# A nanobody against a DUF1801 protein from Aquimarina

Our target, a DUF1801 domain-containing protein from Aquimarina, had this sequence: MNPVETYIFEQSENKQQILTFFHDLFVNQYGLTANIKWKIPTYYGKTWVTYLNPDKKKDGIHVCFVRGNELSEKHSILKAEGRKMVKSMYVDSLDKIPYEQFIDCIKEAITLDKTVKYKAPNSKK

Our starting nanobody had this one: QVQLQESGGGLVQPGGSLRLSCAASGFTSSIFLARWYRQAPGEEREFVAFIIIRSGSTNYADSVKGRFTISRDNGKNTLYLQMNSLKPEDTAVYFCVADARRQRASWGQGTQVTVSS

The two are predicted to dock like this:
């Protein structure tokens, strides 16, 4: 069992189902490479595209886009919540996923990864 | 562990239809997500469709949207893929996949679909 699968199986039953759905979507539908970084599932194309962050207190998952600030502002399901780059959607049930809207987000994020060089926000060092 | 067996593949002419079936057994009440994938020779495996078991929500790859329908039989632990308006590009081995609680994804053996005149 690979590290991401082990991570997913260690979560609550509700979180496991949500994580499994997005993991399969990212890996098997969109061809992203999965890893565990910073103790959470991370997903890569050319660079880091998205990650899944289980909420510390609530029984749900934050689905996060690393370059959220570079995505179209029309994606109302994504919230910055004061973060400079990352935008995310909180999900606590498979039945509540706004799938068509999310697919628009992930398709754009993958296109961004392929076509626009990622430059980490730093102090130019 | 969930076990899956596909059937219904075969040879069909362009524009024709096929219905694939996937019978599930073993711990089937724990299945929460089911999918179809396909793989042509020399190609990467391609997502076709999924269904969320509890809600019945479905989604499709762009290449099959409007032509293929994923469904399930509530009483028979069977997943279906209705394929209409078939094209030569749909030629592939089709795999049924199920995600169940506390198990790795289960994959069927695959069934060949060939679309040729």

The site lay on the target's helices, where hydrophobic F21, L94 and Y99 sat among polar and acidic residues such as E13, Q17, T20, D24 and D95. The nanobody met it with all three CDR loops and part of its framework. Numbering runs sequentially along each chain, without an antibody scheme.

Every structure and binding effect here was predicted by evaluating modelled interfaces, and none was measured. Each variant was made from, and compared with, the best design so far, which we will call the template. Swaps always refer to the nanobody.

## CDR1 and CDR3 on the helical face

We begin with L33F + R104P, which the calculation strongly favored. In CDR1, L33 had only grazed target F21, whereas the larger phenylalanine lay against both F21 and D24. In CDR3, R104 had touched target M1 and formed a salt bridge with E5; proline gave those up and rested on F9. The backbone of binder R102 also gained a hydrogen bond to target Q16. Better hydrophobic packing may have outweighed the lost charge pair, though neither swap was tested alone. This variant became the template.

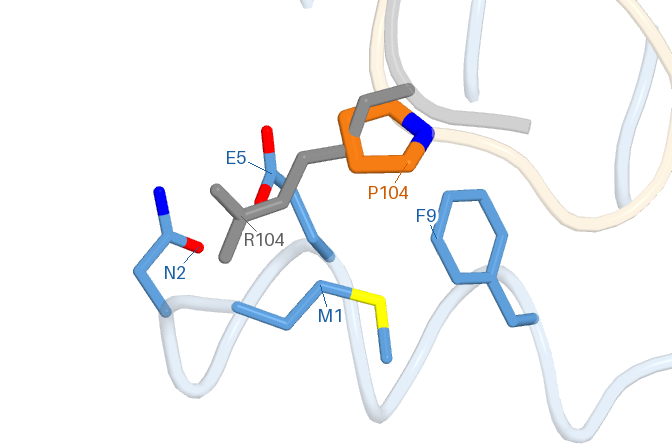
R104P near target M1, E5 and F9, with the old side chain in gray, the new one in orange and target residues in blue. Dashes in these pictures mark polar contacts in a single prediction; the discussion ignores those that don't recur across predictions.

F32E + A100P scored far below the template. In CDR1, F32 had covered target Q17, T20 and L94, while A100 in CDR3 had brushed Q16. Now the whole nanobody sat differently: E32 lay against target Q29 and Y30, hydrogen bonding to the latter, and the P100 backbone bonded to target K107. Those bonds belonged to another arrangement, so they were no addition to the existing interface. We kept the template.

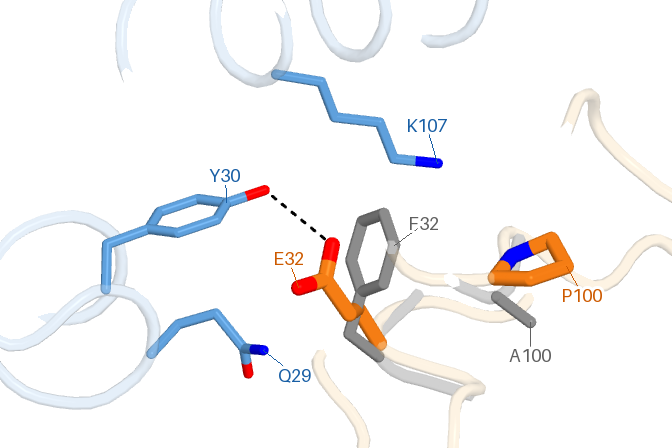
F32E + A100P with target Q29, Y30 and K107, the old binder superimposed on the new pose.

With R35K + I52R + R102I + Q103M, the nanobody was much less likely to bind, by the model. No reliable pose emerged, so we can read only the old contacts. R35 in CDR1 had formed a salt bridge with target D24, and I52 in CDR2 had lain against F21 and L94. In CDR3, R102 had hydrogen bonded to Q16 and the backbone of F9, which Q103 just skimmed. A charge on the hydrophobic patch was one plausible cost among several. None of these swaps went forward.

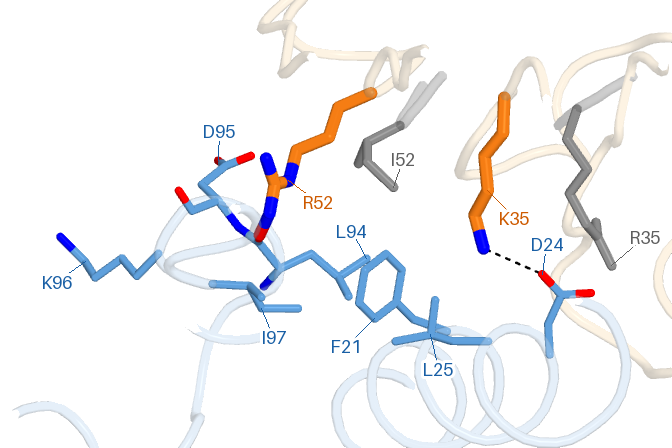
I52R and R35K near target F21, D24, L94 and D95.

Next came F33Y + I52L + R54K + R101L, which was predicted to be beneficial. Y33 kept the ring against target F21 and D24, and its hydroxyl added a hydrogen bond to D24. In CDR2, L52 held on to L94 but no longer reached F21, and K54 made no lasting contact where arginine had paired with target D95. In CDR3, L101 traded a salt bridge with target E13 for packing against E13 and Q17.

So the design advanced while shedding salt bridges, perhaps because exposed charge pairs gain little in competition with water. We cannot divide the credit, and all four swaps entered the template.

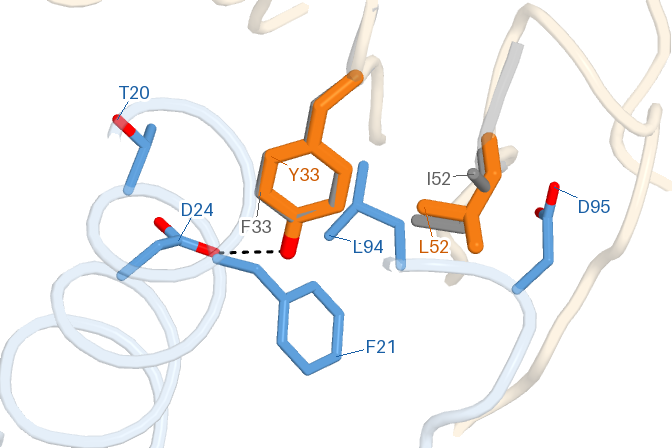
I52L and F33Y beside target F21, D24 and L94.

The calculation disfavored F32W + L101Y. Tryptophan kept the contacts of F32 with target Q17, T20 and L94 and extended to F21, but Y101 touched only E13, losing Q17. Elsewhere, binder N59 came away from target Y99, and binder D99 from target T20. The bulkier rings may have nudged the partners out of register, and the template stayed as it was.

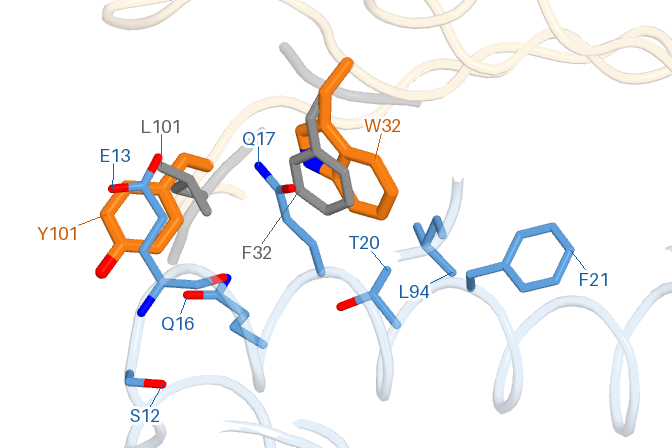
F32W + L101Y among target E13, Q17, T20, F21 and L94.

F32S + L101F was predicted to be strongly deleterious. The small serine retained target Q17 but lost T20 and L94. F101 met E13 and Q16 instead of E13 and Q17, and the backbone of binder A100 gained a hydrogen bond to Q16. That bond apparently could not make up for the lost packing, although either swap could have carried the cost. Both were dropped.

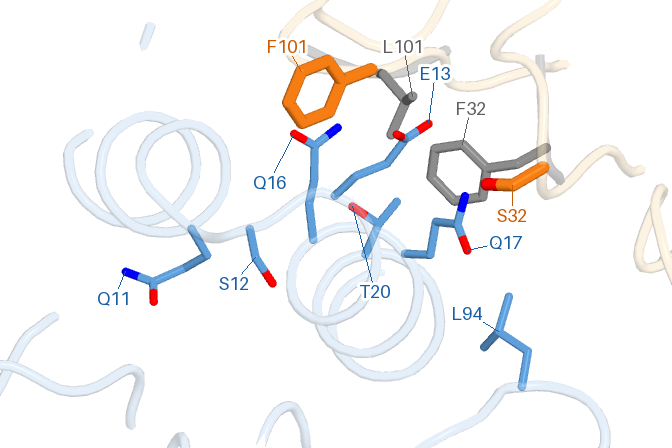
L101F and F32S near target E13, Q16, Q17, T20 and L94.

## CDR2 and the patch around target F21

F50Y, on its own, scored above the template. Both rings lay against target F21 and Y99, and the tyrosine formed no new hydrogen bond, so the contacts did not explain the gain. A hydroxyl might suit a partly exposed edge of the patch, but that is conjecture. Y50 joined the template.

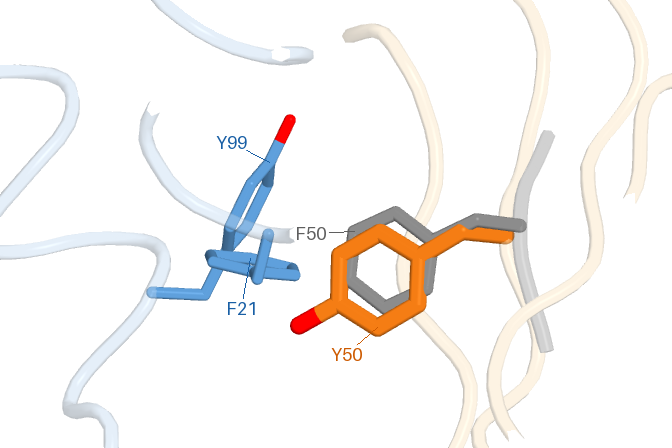
F50Y against target F21 and Y99.

For L52F, the prediction was neutral. Leucine had touched target L94, and phenylalanine reached F21 as well. This position evidently had room for a larger hydrophobic group, yet the extra contact brought no clear reward. We stayed with leucine.

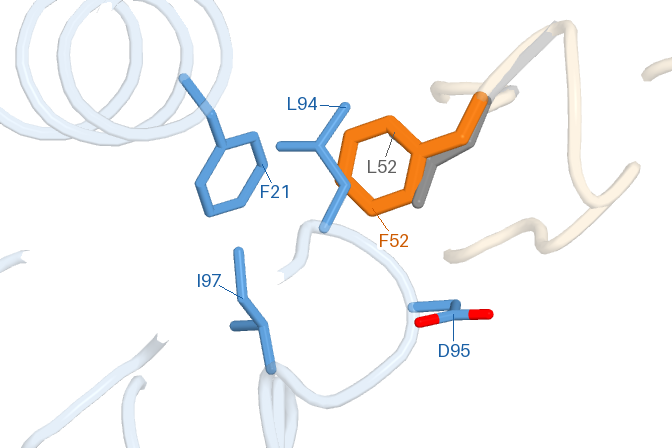
L52F beside target F21, L94 and D95.

## Target D24 and the surrounding loop contacts

Y33R + R35D left the nanobody far less likely to bind, by the model, which found no dependable placement for it. In the template, Y33 had packed against target F21 and hydrogen bonded to D24, while R35 paired with the same aspartate. The swaps removed the ring and put a negative charge where the acid's partner had been. Moving the arginine to position 33 apparently could not compensate, and the template was unchanged.

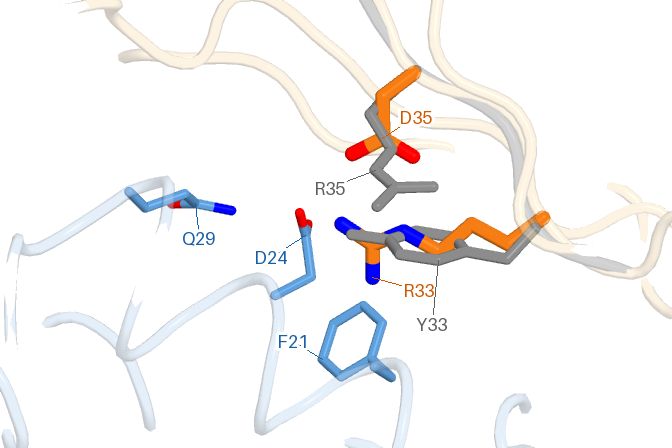
Y33R + R35D overlaid on the earlier design's pose, with target F21, D24 and Q29.

Y50H + N59G + L101V + R102Y was heavily disfavored by the calculation, and its pose was too uncertain to interpret. In CDR2, Y50 had covered target F21 and Y99, with N59 also against Y99. In CDR3, L101 had spanned target E13, Q16 and Q17, and the R102 backbone had bonded to Q16. Three side chains shrank, which may have thinned the packing in both loops at once. We set the variant aside.

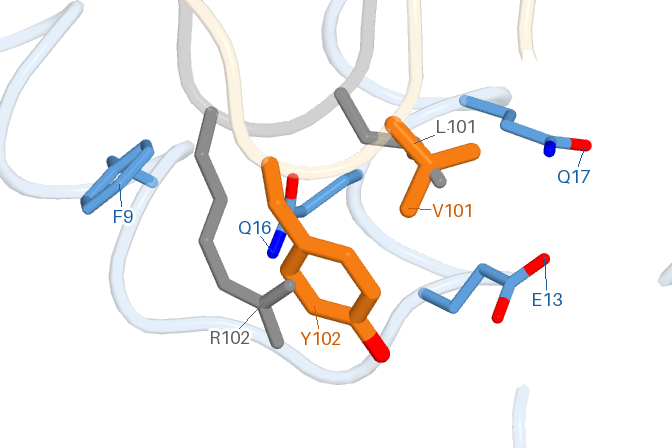
R102Y and L101V near target F9, E13, Q16 and Q17.

Then F32D + L52H scored far below the template, again without a trustworthy pose. F32 had rested on target Q17 and T20, and L52 on L94. Both swaps replaced a hydrophobic side chain with a polar one, and burying polar groups is costly without suitable partners. That may explain the result, and neither swap was kept.

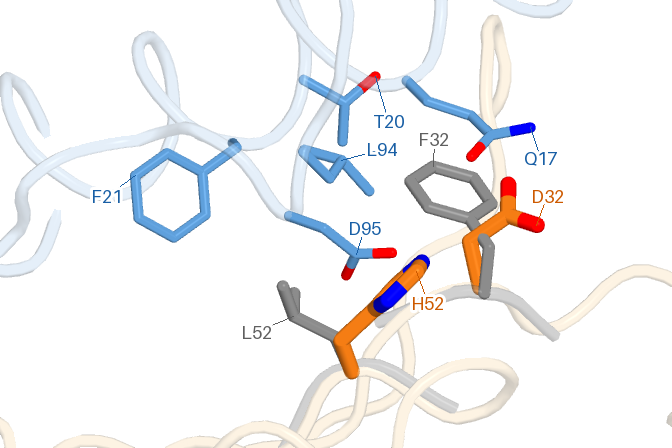
F32D + L52H placed on the earlier design's pose, near target Q17, T20 and L94.

The single swap Y50E was predicted to be severely deleterious. It exchanged the ring on target F21 and Y99 for a carboxylate, and the model could no longer settle on a pose. Here we can assign the effect to one position. Since phenylalanine and tyrosine had both served, this patch probably needed a broad, uncharged surface against it. Y50 remained.

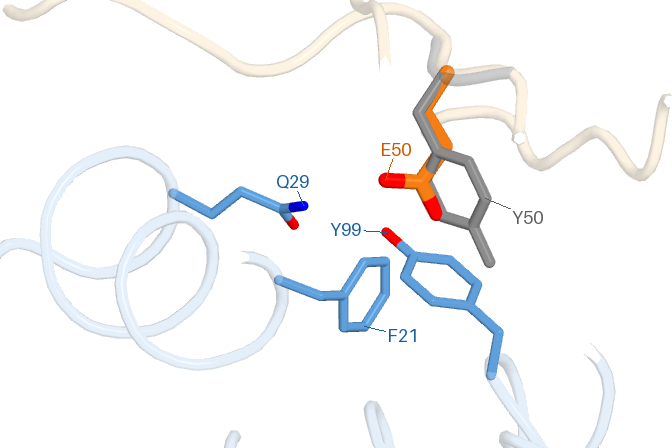
Y50E overlaid on the earlier design's pose, beside target F21, Q29 and Y99.

L52Y + N59Q + D99P + L101V made binding much less likely, by the model, and gave no credible complex. In the template, L52 had touched target L94, N59 had touched target Y99, and the CDR3 residues D99 and L101 had covered T20, E13, Q16 and Q17. Given the result with L52F, ring size alone at 52 seemed an unlikely cause. A buried hydroxyl or a proline distorting CDR3 was possible, but we could not separate the swaps and kept none.

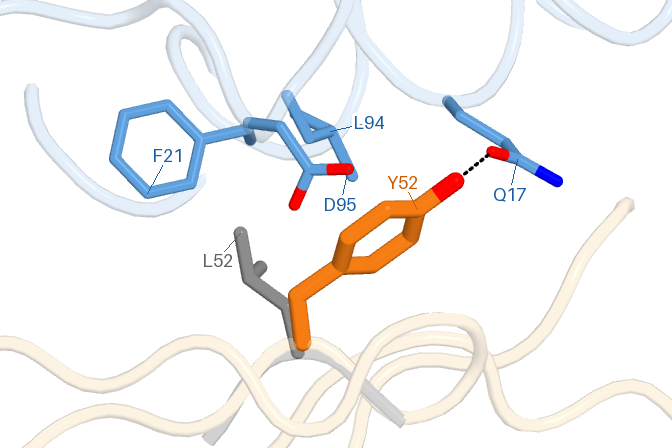
L52Y near target Q17, F21, L94 and D95.

R35N alone scored below the template. The short, neutral asparagine made no steady contact, so the salt bridge with target D24 disappeared. Binder Y33 and framework Y37 also lost their hydrogen bonds to D24, and binder D99 now sat close to that like charge. Farther away, L52 picked up target D95, and R102 exchanged its backbone bond to Q16 for another hydrogen bond to that residue. The arginine seemed to organize the whole cluster around D24, and it stayed in the template.

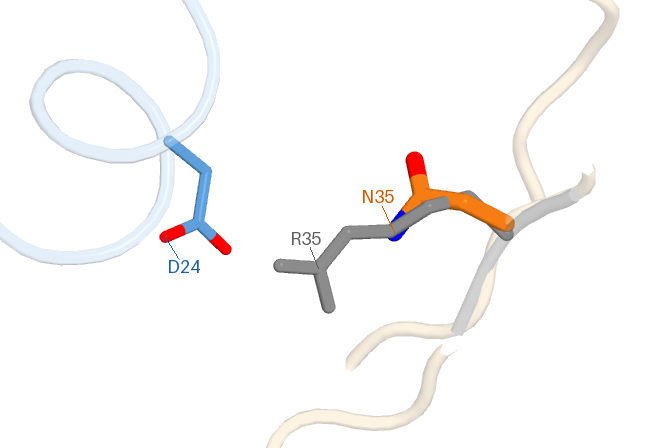
R35N beside target D24.

The calculation strongly disfavored D99G + L101I. Glycine lost the contact that binder D99 had made with target T20, while isoleucine met E13, Q16 and Q17 just as leucine had. R35 gained hydrogen bonds to target Q29 and the F21 backbone, and L52 reached D95, without rescuing the design. Lost packing or a looser CDR3 at position 99 was the more visible suspect, though a cost from isoleucine could not be excluded. Both swaps were discarded.

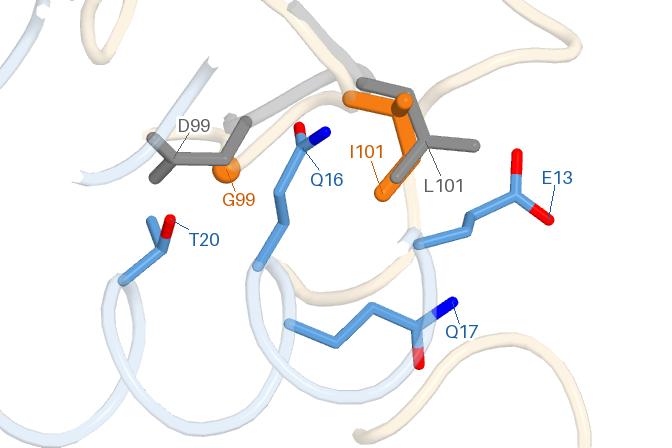
L101I and D99G along target E13, Q16, Q17 and T20.

F32L + Y33H + Y50I + D99Y was predicted to be highly deleterious, with no convincing pose. The template's rings at 32, 33 and 50 had together covered target Q17, T20, F21, D24 and Y99. All three became smaller, while a bulky tyrosine replaced binder D99 beside T20. The fit across the center of the site probably suffered, and the template stood.

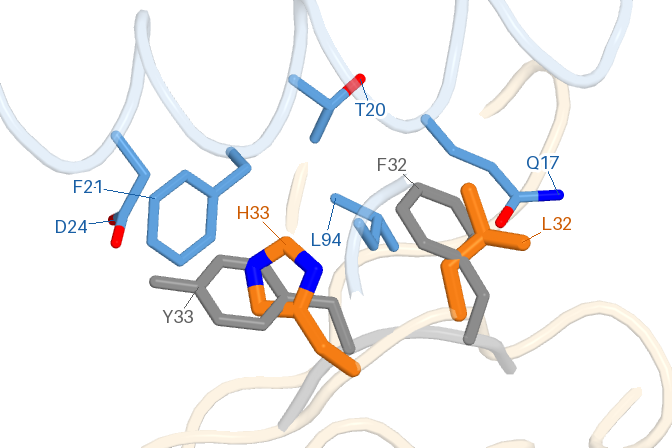
F32L and Y33H on the earlier design's pose, with target Q17, T20, F21, D24 and L94.

## The whole interface

The best design overall was the template established by F50Y. Relative to the start, it carried L33Y + F50Y + I52L + R54K + R101L + R104P. It was far more likely to bind, by the model, and its interface was predicted with confidence.

Its sequence was: QVQLQESGGGLVQPGGSLRLSCAASGFTSSIFYARWYRQAPGEEREFVAYILIKSGSTNYADSVKGRFTISRDNGKNTLYLQMNSLKPEDTAVYFCVADALRQPASWGQGTQVTVSS

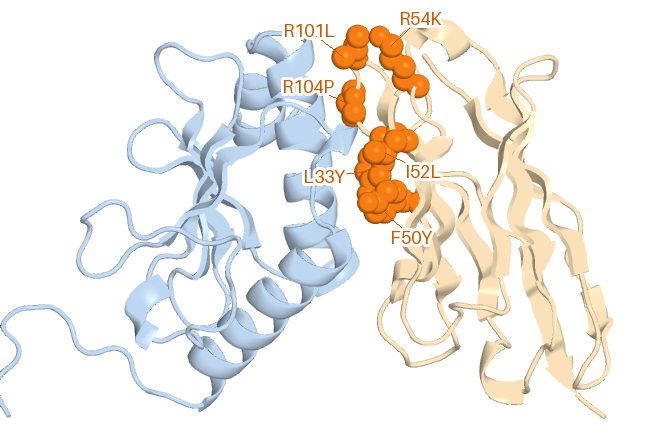
The final complex, with the target in pale blue, the binder in pale orange and side chains that differ from the start as orange spheres.

So what did this target want? The clearest evidence came from single swaps. The predictions favored an aromatic ring at binder position 50 against target F21 and Y99, with tyrosine ahead of phenylalanine. They favored arginine at 35 to pair with target D24, supported by hydrogen bonds from binder Y33 and Y37. At 52, leucine and phenylalanine served about equally against target L94.

Evidence from combined swaps was less direct. It favored keeping binder F32 over target Q17 and T20, D99 against T20, L101 along E13, Q16 and Q17, and P104 against E5 and F9. In the final model, framework residues extended this surface, with F47 on target Q29 and Y99, W107 on N28, and K65 paired with E100.

The predictions argued against putting a charge on the hydrophobic patch, removing the positive partner of target D24, or shrinking the central rings, and extra bulk brought no benefit by itself. The starting salt bridges to target E5, E13 and D95 were all absent from the best design. What the calculation favored was close hydrophobic and aromatic packing around a well-supported charge pair at target D24.